A protein surface that mixes charged side chains, oily patches and exposed backbone asks several things of a binder at once. Charges need partners, nonpolar groups need cover, and any polar group pulled out of water needs a replacement hydrogen bond. The pyocin activator protein PrtN from Xanthomonadaceae presents such a site across its loops and helices, and the binder here is a nanobody.

The target sequence: MAAWVQRIPAMADQMPASPLLAAEHALVQRYGELMDSAALTEFFKFPHERALGRAASKDDFPVPVFRLAGRNGWFARTRDVAAWLTQLAPPSP

The starting nanobody: QVQLQESGGGLVAAGGSLRLSCAASGNISRLKAMGWYRQAPGKERELVASIWSTGSTDYADSVKGRFTISRDNAKNTVYLAMASLKPEDTAVYYCAASRSYYTEGPYPTEKDYDYWGQGTQVTVSS

Folding the sequences together gives this model.
């Protein structure tokens, strides 16, 4: 076994942030890699998309948000929402 | 009015490691993002790594798996751990910071950062 050949450079790089990776995977399965205004409204429990738009426009949103050219509404990367989520709640039993 | 001070640069042999630090001072409440950019001679400045205050990170493809960005919110300091360094990593490394979660697209770009440090030289010898 040639352990020297496999200085496992990927082991340190592959050490997962397990709660983050699990949350990201689950949210990507439900929403895809980007969450649009409808998905963000649902996830953050805004009463309607207009309320979400007001929060995003005030730069008072808890995750990074952006616009896409030629598209209406607000978007967020699902991975950024997952990161926010793992900082809020303790792990469920 | 934010001041960014980089440190930790220097000369290192190929395959070696180095850790950069960037301390933010001044009116630093509500910084939302910090990151590292680099510029090699005759080249344009390029993203190396960025980190949001939520902990979410982004890396250039050329450094994925070798570099790790991290942040100490209590000290308003961001770090770049660089491993498996190559001669092509030779550049001046700049720290940058932003007060906004808003970006023009799904990935932060140079235009999204309002504050810049003066840079620290990293030289990787072959």

All the structures and binding effects described here come from computation, and none has been measured. Residues are numbered sequentially along each chain, not by an antibody scheme.

The nanobody starts with two loops on the target. CDR2 meets the target's Pro64, Arg77, Arg79, Asp80 and Gln87, while CDR3 follows the target loop from Asp59 to Phe66 and reaches Trp74 and Arg77. Each step mutates the working design, meaning the best so far, and is compared with it.

The first step is I28L/Y101N. Ile28 in CDR1 has no lasting contact with the target. Tyr101 in CDR3 lies against the target's Pro62, Val63 and Pro64 and pairs its backbone with that of Val65. The variant ranks better and becomes the working design. Asn101 gives up Pro62, keeps the other contacts and adds a hydrogen bond to the backbone of target Phe61. Binder Thr54 trades its bond to target Gln87 for contact with Ala83. Since Leu28 also stays out of the interface, Asn101 is the likelier contributor, though the two mutations are not tested apart.

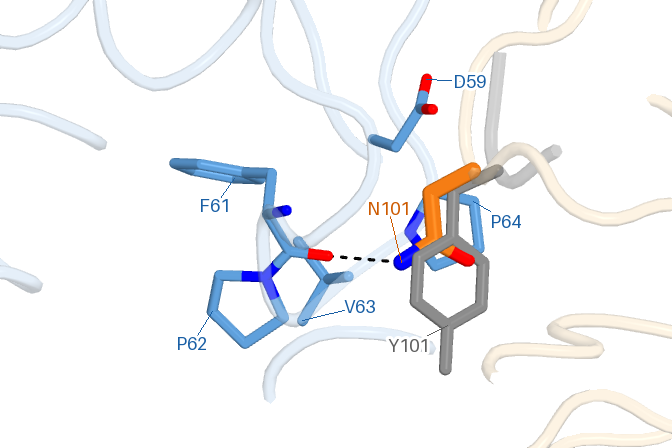
Y101N beside target Asp59 and Phe61 to Pro64, with the old side chain gray, the new one orange and target residues blue. In every panel, a dashed line is a polar contact in that particular model; the description keeps to bonds found in a majority of the models.

Next, W52I changes the CDR2 tryptophan that rests on target Pro64. The modelled interaction gets far weaker, and the calculation cannot place the nanobody reliably. Aromatic faces stack well against proline rings, and a smaller, branched isoleucine probably cannot supply that broad surface.

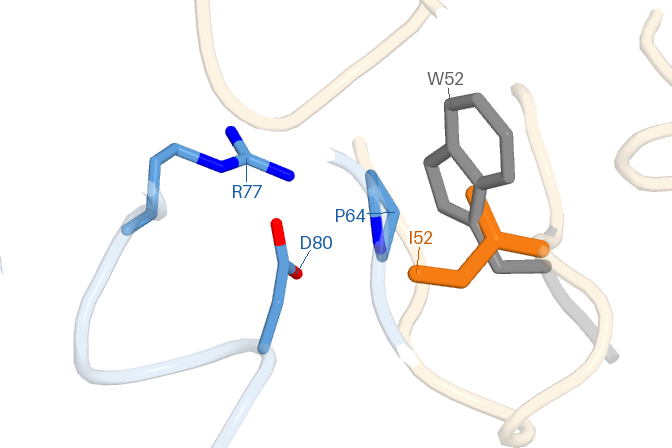
W52I laid onto the earlier design's pose, with target Pro64, Arg77 and Asp80.

D58E/R99H alters both loops. Asp58 in CDR2 forms salt bridges with target Arg77 and Arg79, whereas Arg99 in CDR3 only grazes target Asp59. The pair ranks worse, leaving the binding geometry uncertain. Glutamate keeps the charge but carries it one carbon farther out, which may fit the arginines poorly. The histidine could also be responsible.

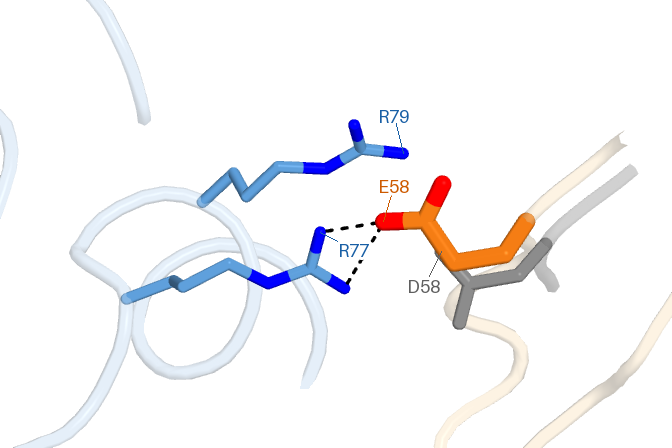
D58E with target Arg77 and Arg79.

In T57S/N101R/Y107H, the affected residues are Thr57, whose backbone bonds to target Arg79, Asn101, which sits along target Phe61 and Val63 to Val65, and Tyr107, which brushes target Arg77. The calculation strongly disfavors the combination and offers no dependable structure. A long, charged arginine may be hard to accommodate against that largely nonpolar loop, but its effect cannot be separated from the others.

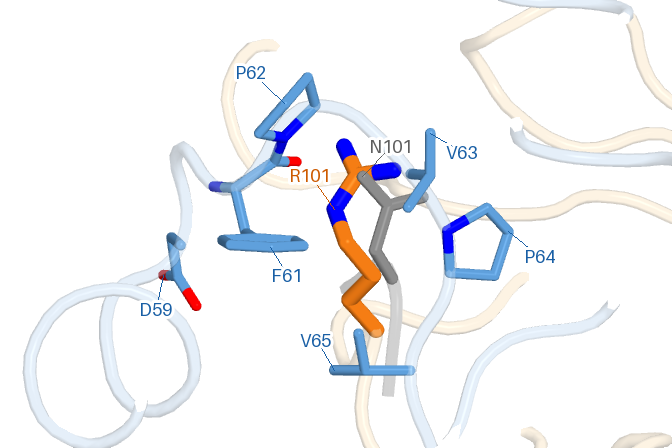
N101R with target Asp59 and Phe61 to Val65.

G105V adds a side chain to a CDR3 glycine that lightly touches target Phe66 and Arg67. This is expected to hurt, and the new contacts cannot be assigned with confidence. Glycine permits tight turns and close approaches, either of which valine might obstruct.

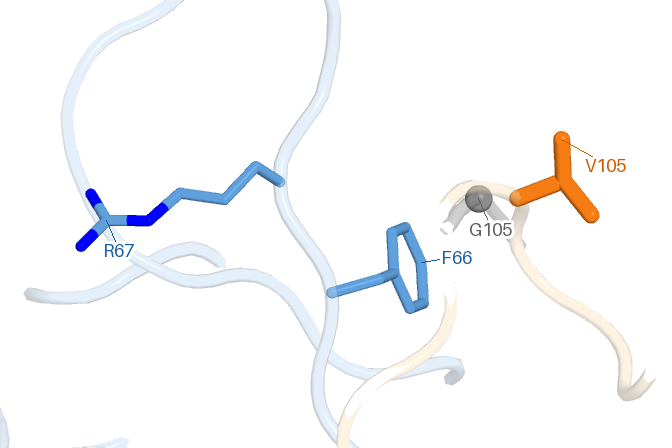
G105V near target Phe66 and Arg67.

G55S/T57S/D58G falls entirely within CDR2. Gly55 has no persistent partner, Thr57 bonds through its backbone to target Arg79, and Asp58 pairs with target Arg77 and Arg79. The result ranks far worse, with no settled binding mode. Losing the carboxylate between two positive charges is a plausible cause, although the serines may also alter the loop.

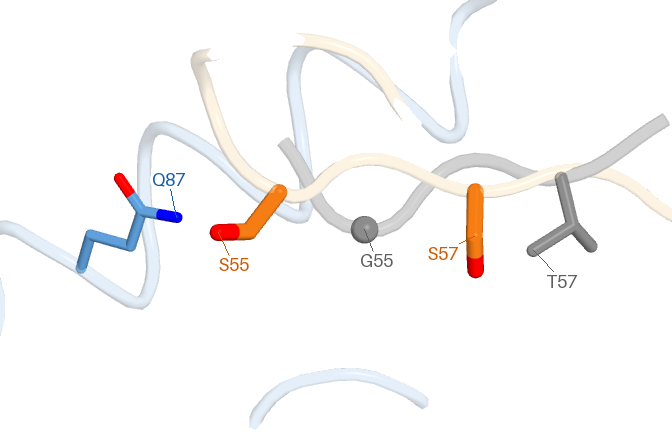
G55S and T57S with target Gln87.

D58N/P106G replaces that same salt-bridging aspartate along with Pro106 in CDR3, which nestles against target Phe66 and Arg77 and makes a backbone hydrogen bond to the latter. Together they are predicted to be very harmful, and no trustworthy complex emerges. Asparagine has aspartate's shape without its charge, and glycine lacks proline's ring and stiffness, so both could loosen the hold on target Arg77.

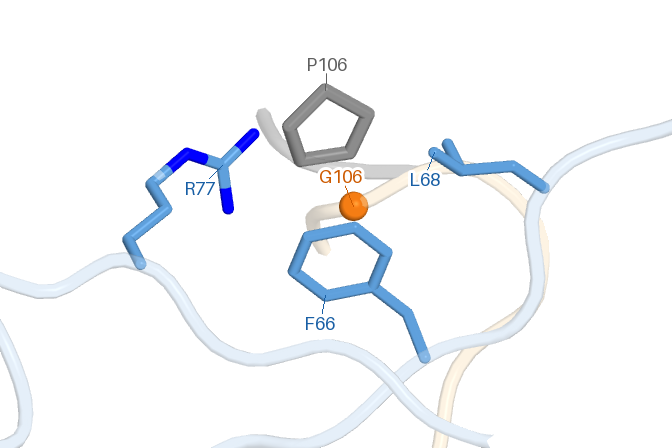
P106G with target Phe66, Leu68 and Arg77.

T54I/N101I puts an isoleucine in each loop. Thr54 touches the target's helical Ala83 and Trp84, while Asn101 bonds to the backbone of target Phe61 and Val65 and contacts Val63 and Pro64. The ranking is about the same, so the working design stays. Ile54 reaches target Val63, Asp80 and Trp84. Ile101 keeps the Val65 pairing, leans on target Asp59 and Phe61, and bonds to Asp59 through its backbone. The mutations may each be neutral, or a gain may cancel a loss.

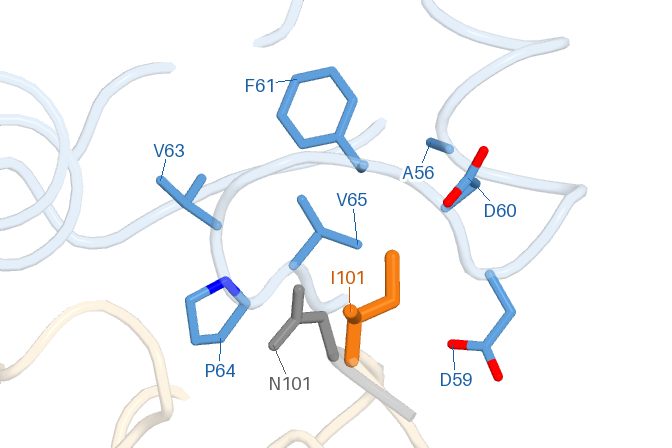
N101I with target Ala56, Asp59 to Phe61 and Val63 to Val65.

S56P removes a CDR2 hydroxyl that hydrogen-bonds to target Asp80. The modelled interaction gets weaker. Proline still touches Asp80 but cannot donate a hydrogen bond, and binder Thr54 loses contact with target Ala83 and Trp84. The cost probably combines a lost polar partner with a shift in the loop.

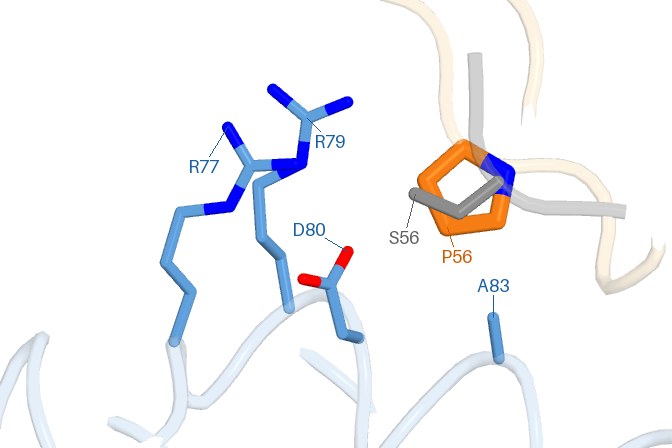
S56P with target Arg77, Arg79, Asp80 and Ala83.

G105I returns to the glycine at the edge of target Phe66 and Arg67. It ranks far worse, and the nanobody's placement is unresolved. Both valine and the larger isoleucine are thus disfavored, consistent with a position that has little room or needs glycine's backbone freedom.

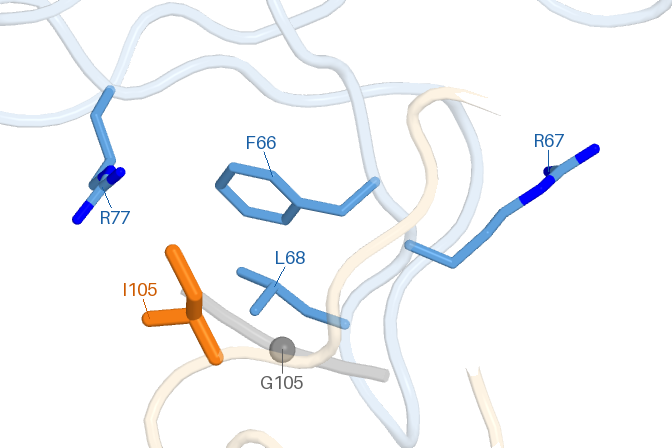
G105I with target Phe66, Arg67, Leu68 and Arg77.

R99K/P106H/Y107R reworks CDR3. Arg99 and Tyr107 make only glancing contact with target Asp59 and Arg77, respectively, while Pro106 sits against Phe66 and Arg77. The set is expected to hurt badly and yields no reliable contacts to inspect. Possible reasons include the loss of the proline ring and a new positive charge close to target Arg77.

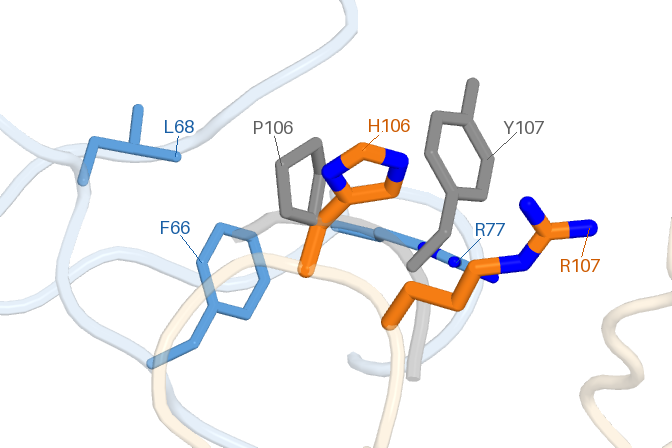
P106H and Y107R with target Phe66, Leu68 and Arg77.

D58Y changes only the aspartate that bridges target Arg77 and Arg79. It is heavily disfavored by the calculation, which finds no convincing arrangement for the complex. Here the penalty belongs to position 58 alone, most likely because a bulky, neutral ring cannot replace a compact negative charge.

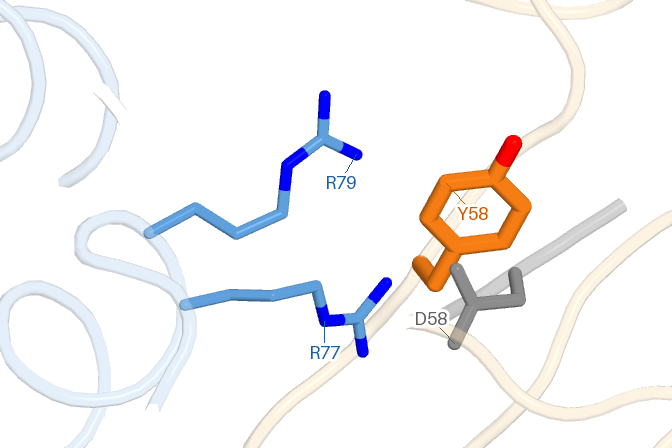
D58Y with target Arg77 and Arg79.

T103Y enlarges a CDR3 residue whose backbone pairs with that of target Val65. The variant ranks worse. Tyr103 nevertheless keeps that pairing, touches target Pro64 and, along with binder Gly105, bonds to the backbone of target Arg67. Binder Thr54 regains its bond to target Gln87, but Pro106 loses its own to target Arg77. That loss may matter, though the contacts do not clearly explain the result.

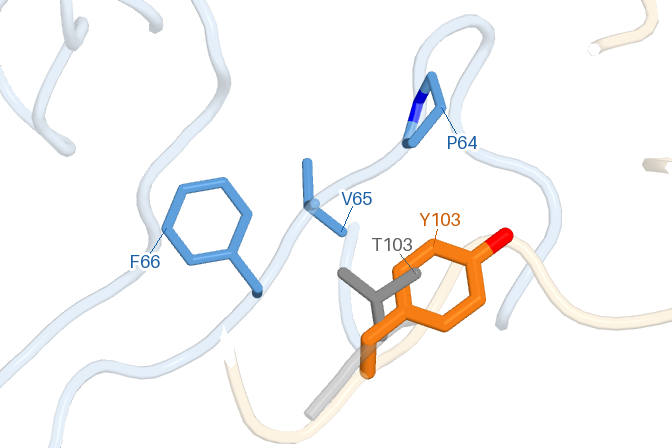
T103Y with target Pro64, Val65 and Phe66.

Y102I swaps the CDR3 tyrosine lying against target Trp74 for a branched hydrocarbon. The modelled interaction gets far stronger, and the mutation joins the working design. Ile102 contacts both Trp74 and Asp59 of the target, and over in CDR2 the backbone of Ser53 gains a hydrogen bond to target Gln87. The more compact side chain may let the whole nanobody seat more closely.

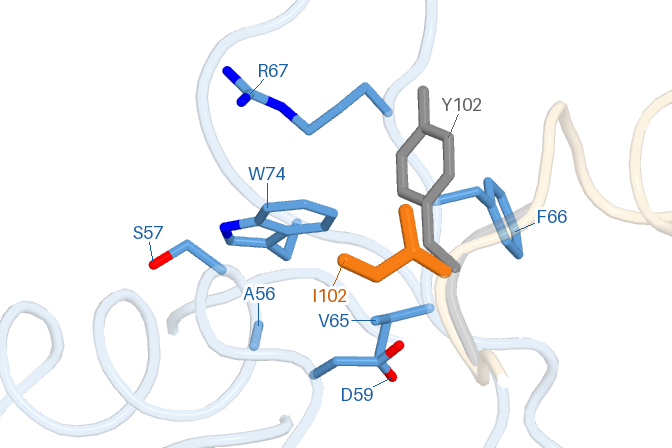
Y102I among target residues including Asp59, Val65, Arg67 and Trp74.

A33L/T54I/T103I adds nonpolar bulk to all three CDRs. Ala33 has no stable target contact. Thr54 now touches target Ala83 and Trp84 and bonds through its backbone to Gln87, and Thr103 pairs with target Val65. The trio is predicted to be helpful and is carried forward. Ile54 keeps the threonine's contacts and adds target Val63 and Asp80, while Leu33 remains off the interface and Ile103 preserves the backbone pairing. Fuller packing at 54 is the visible gain, but T54I is never tested alone, and its earlier combination with N101I was neutral.

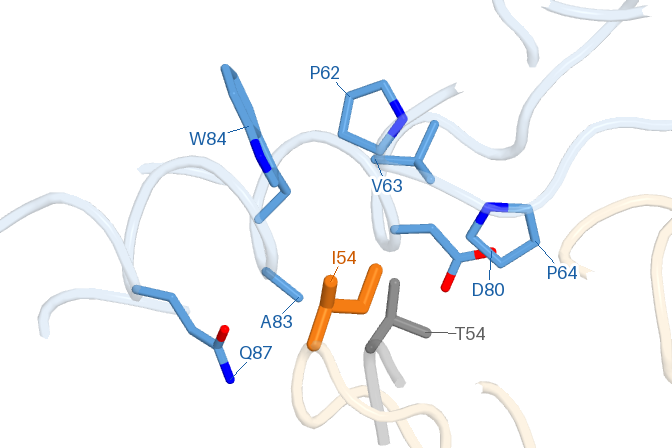
T54I with target Pro62 to Pro64, Asp80, Ala83, Trp84 and Gln87.

I54G/D58Y/I102V involves three patches of the target. Ile54 covers target Val63, Asp80, Ala83 and Trp84, Asp58 holds the two arginines, and Ile102 meets target Asp59 and Trp74. This variant ranks far worse. Gly54 makes only a backbone bond with Trp84, binder Ser56 presses against Asp80, and Val102 keeps the isoleucine's partners. Tyr58 hydrogen-bonds to target Arg77 and Asp80 and lies along Arg79. These contacts apparently fail to repay the lost salt bridges and packing.

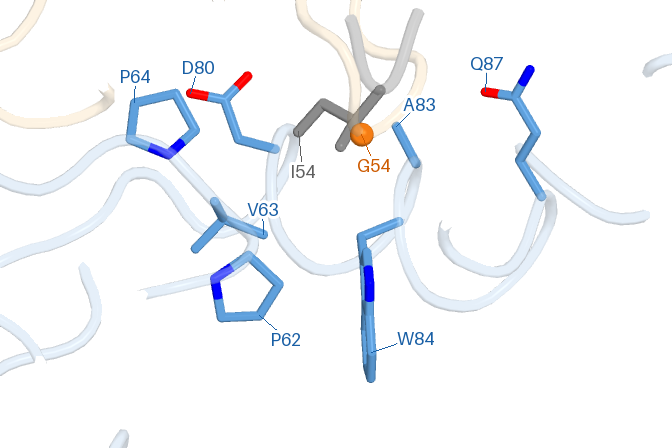
I54G with target Pro62 to Pro64, Asp80, Ala83, Trp84 and Gln87.

S56Q/E104D/P106L changes the serine bonded to target Asp80, a glutamate that skims target Phe66 and Arg67, and the proline against target Phe66 and Arg77. The calculation disfavors it. Gln56 bonds to the backbone of target Arg79 and spreads over Arg79, Asp80 and Ala83, while binder Ile54 loses target Val63 and Trp84. Asp104 has no steady partner, and Leu106 keeps the proline's packing without its backbone bond. The lost hydrogen bonds or the disturbance at 54 could each contribute.

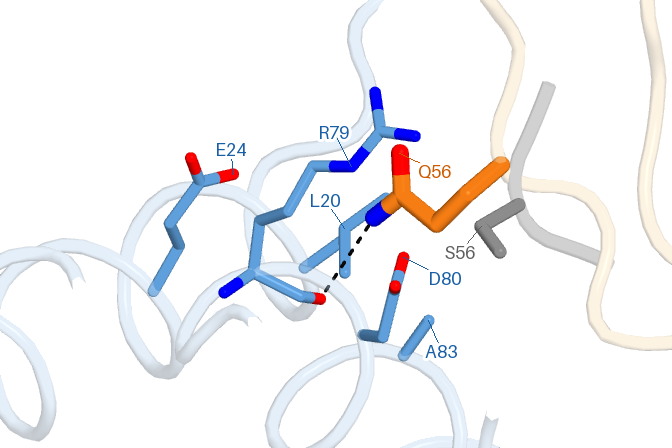
S56Q with target Leu20, Glu24, Arg79, Asp80 and Ala83.

The best design overall carries I28L/A33L/T54I/Y101N/Y102I/T103I. It ranks far better than the start, and its interface is predicted with confidence.

Its sequence: QVQLQESGGGLVAAGGSLRLSCAASGNLSRLKLMGWYRQAPGKERELVASIWSIGSTDYADSVKGRFTISRDNAKNTVYLAMASLKPEDTAVYYCAASRSNIIEGPYPTEKDYDYWGQGTQVTVSS

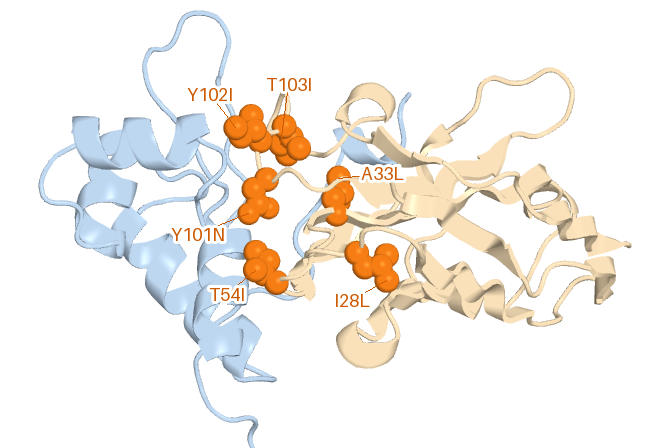
The final complex, with the target pale blue, the nanobody pale orange and the side chains that differ from the start as orange spheres.

In CDR2, the predictions favor a short acidic side chain at 58 for target Arg77 and Arg79, a small hydrogen-bond donor at 56 for target Asp80, and tryptophan at 52 over target Pro64. Isoleucine at 54 appears to suit the patch around target Val63, Ala83 and Trp84, although that evidence comes from combined mutations.

In CDR3, they favor backbone pairing with target Val65 from positions 101 and 103, which hold asparagine and isoleucine in the best design. The clearest single gain is a compact hydrophobic isoleucine at 102 against target Trp74. Glycine is preferred at 105, and every combination that replaces Pro106 beside target Phe66 and Arg77 ranks lower.

The changes to avoid, by these predictions, are replacing Asp58, trading the ring at 52 for isoleucine, removing the hydroxyl at 56, and adding branched bulk at 105 or tyrosine at 103. The modelled site favors a binder that refines its nonpolar fit while preserving the salt bridges and the shapes of the loops that carry them.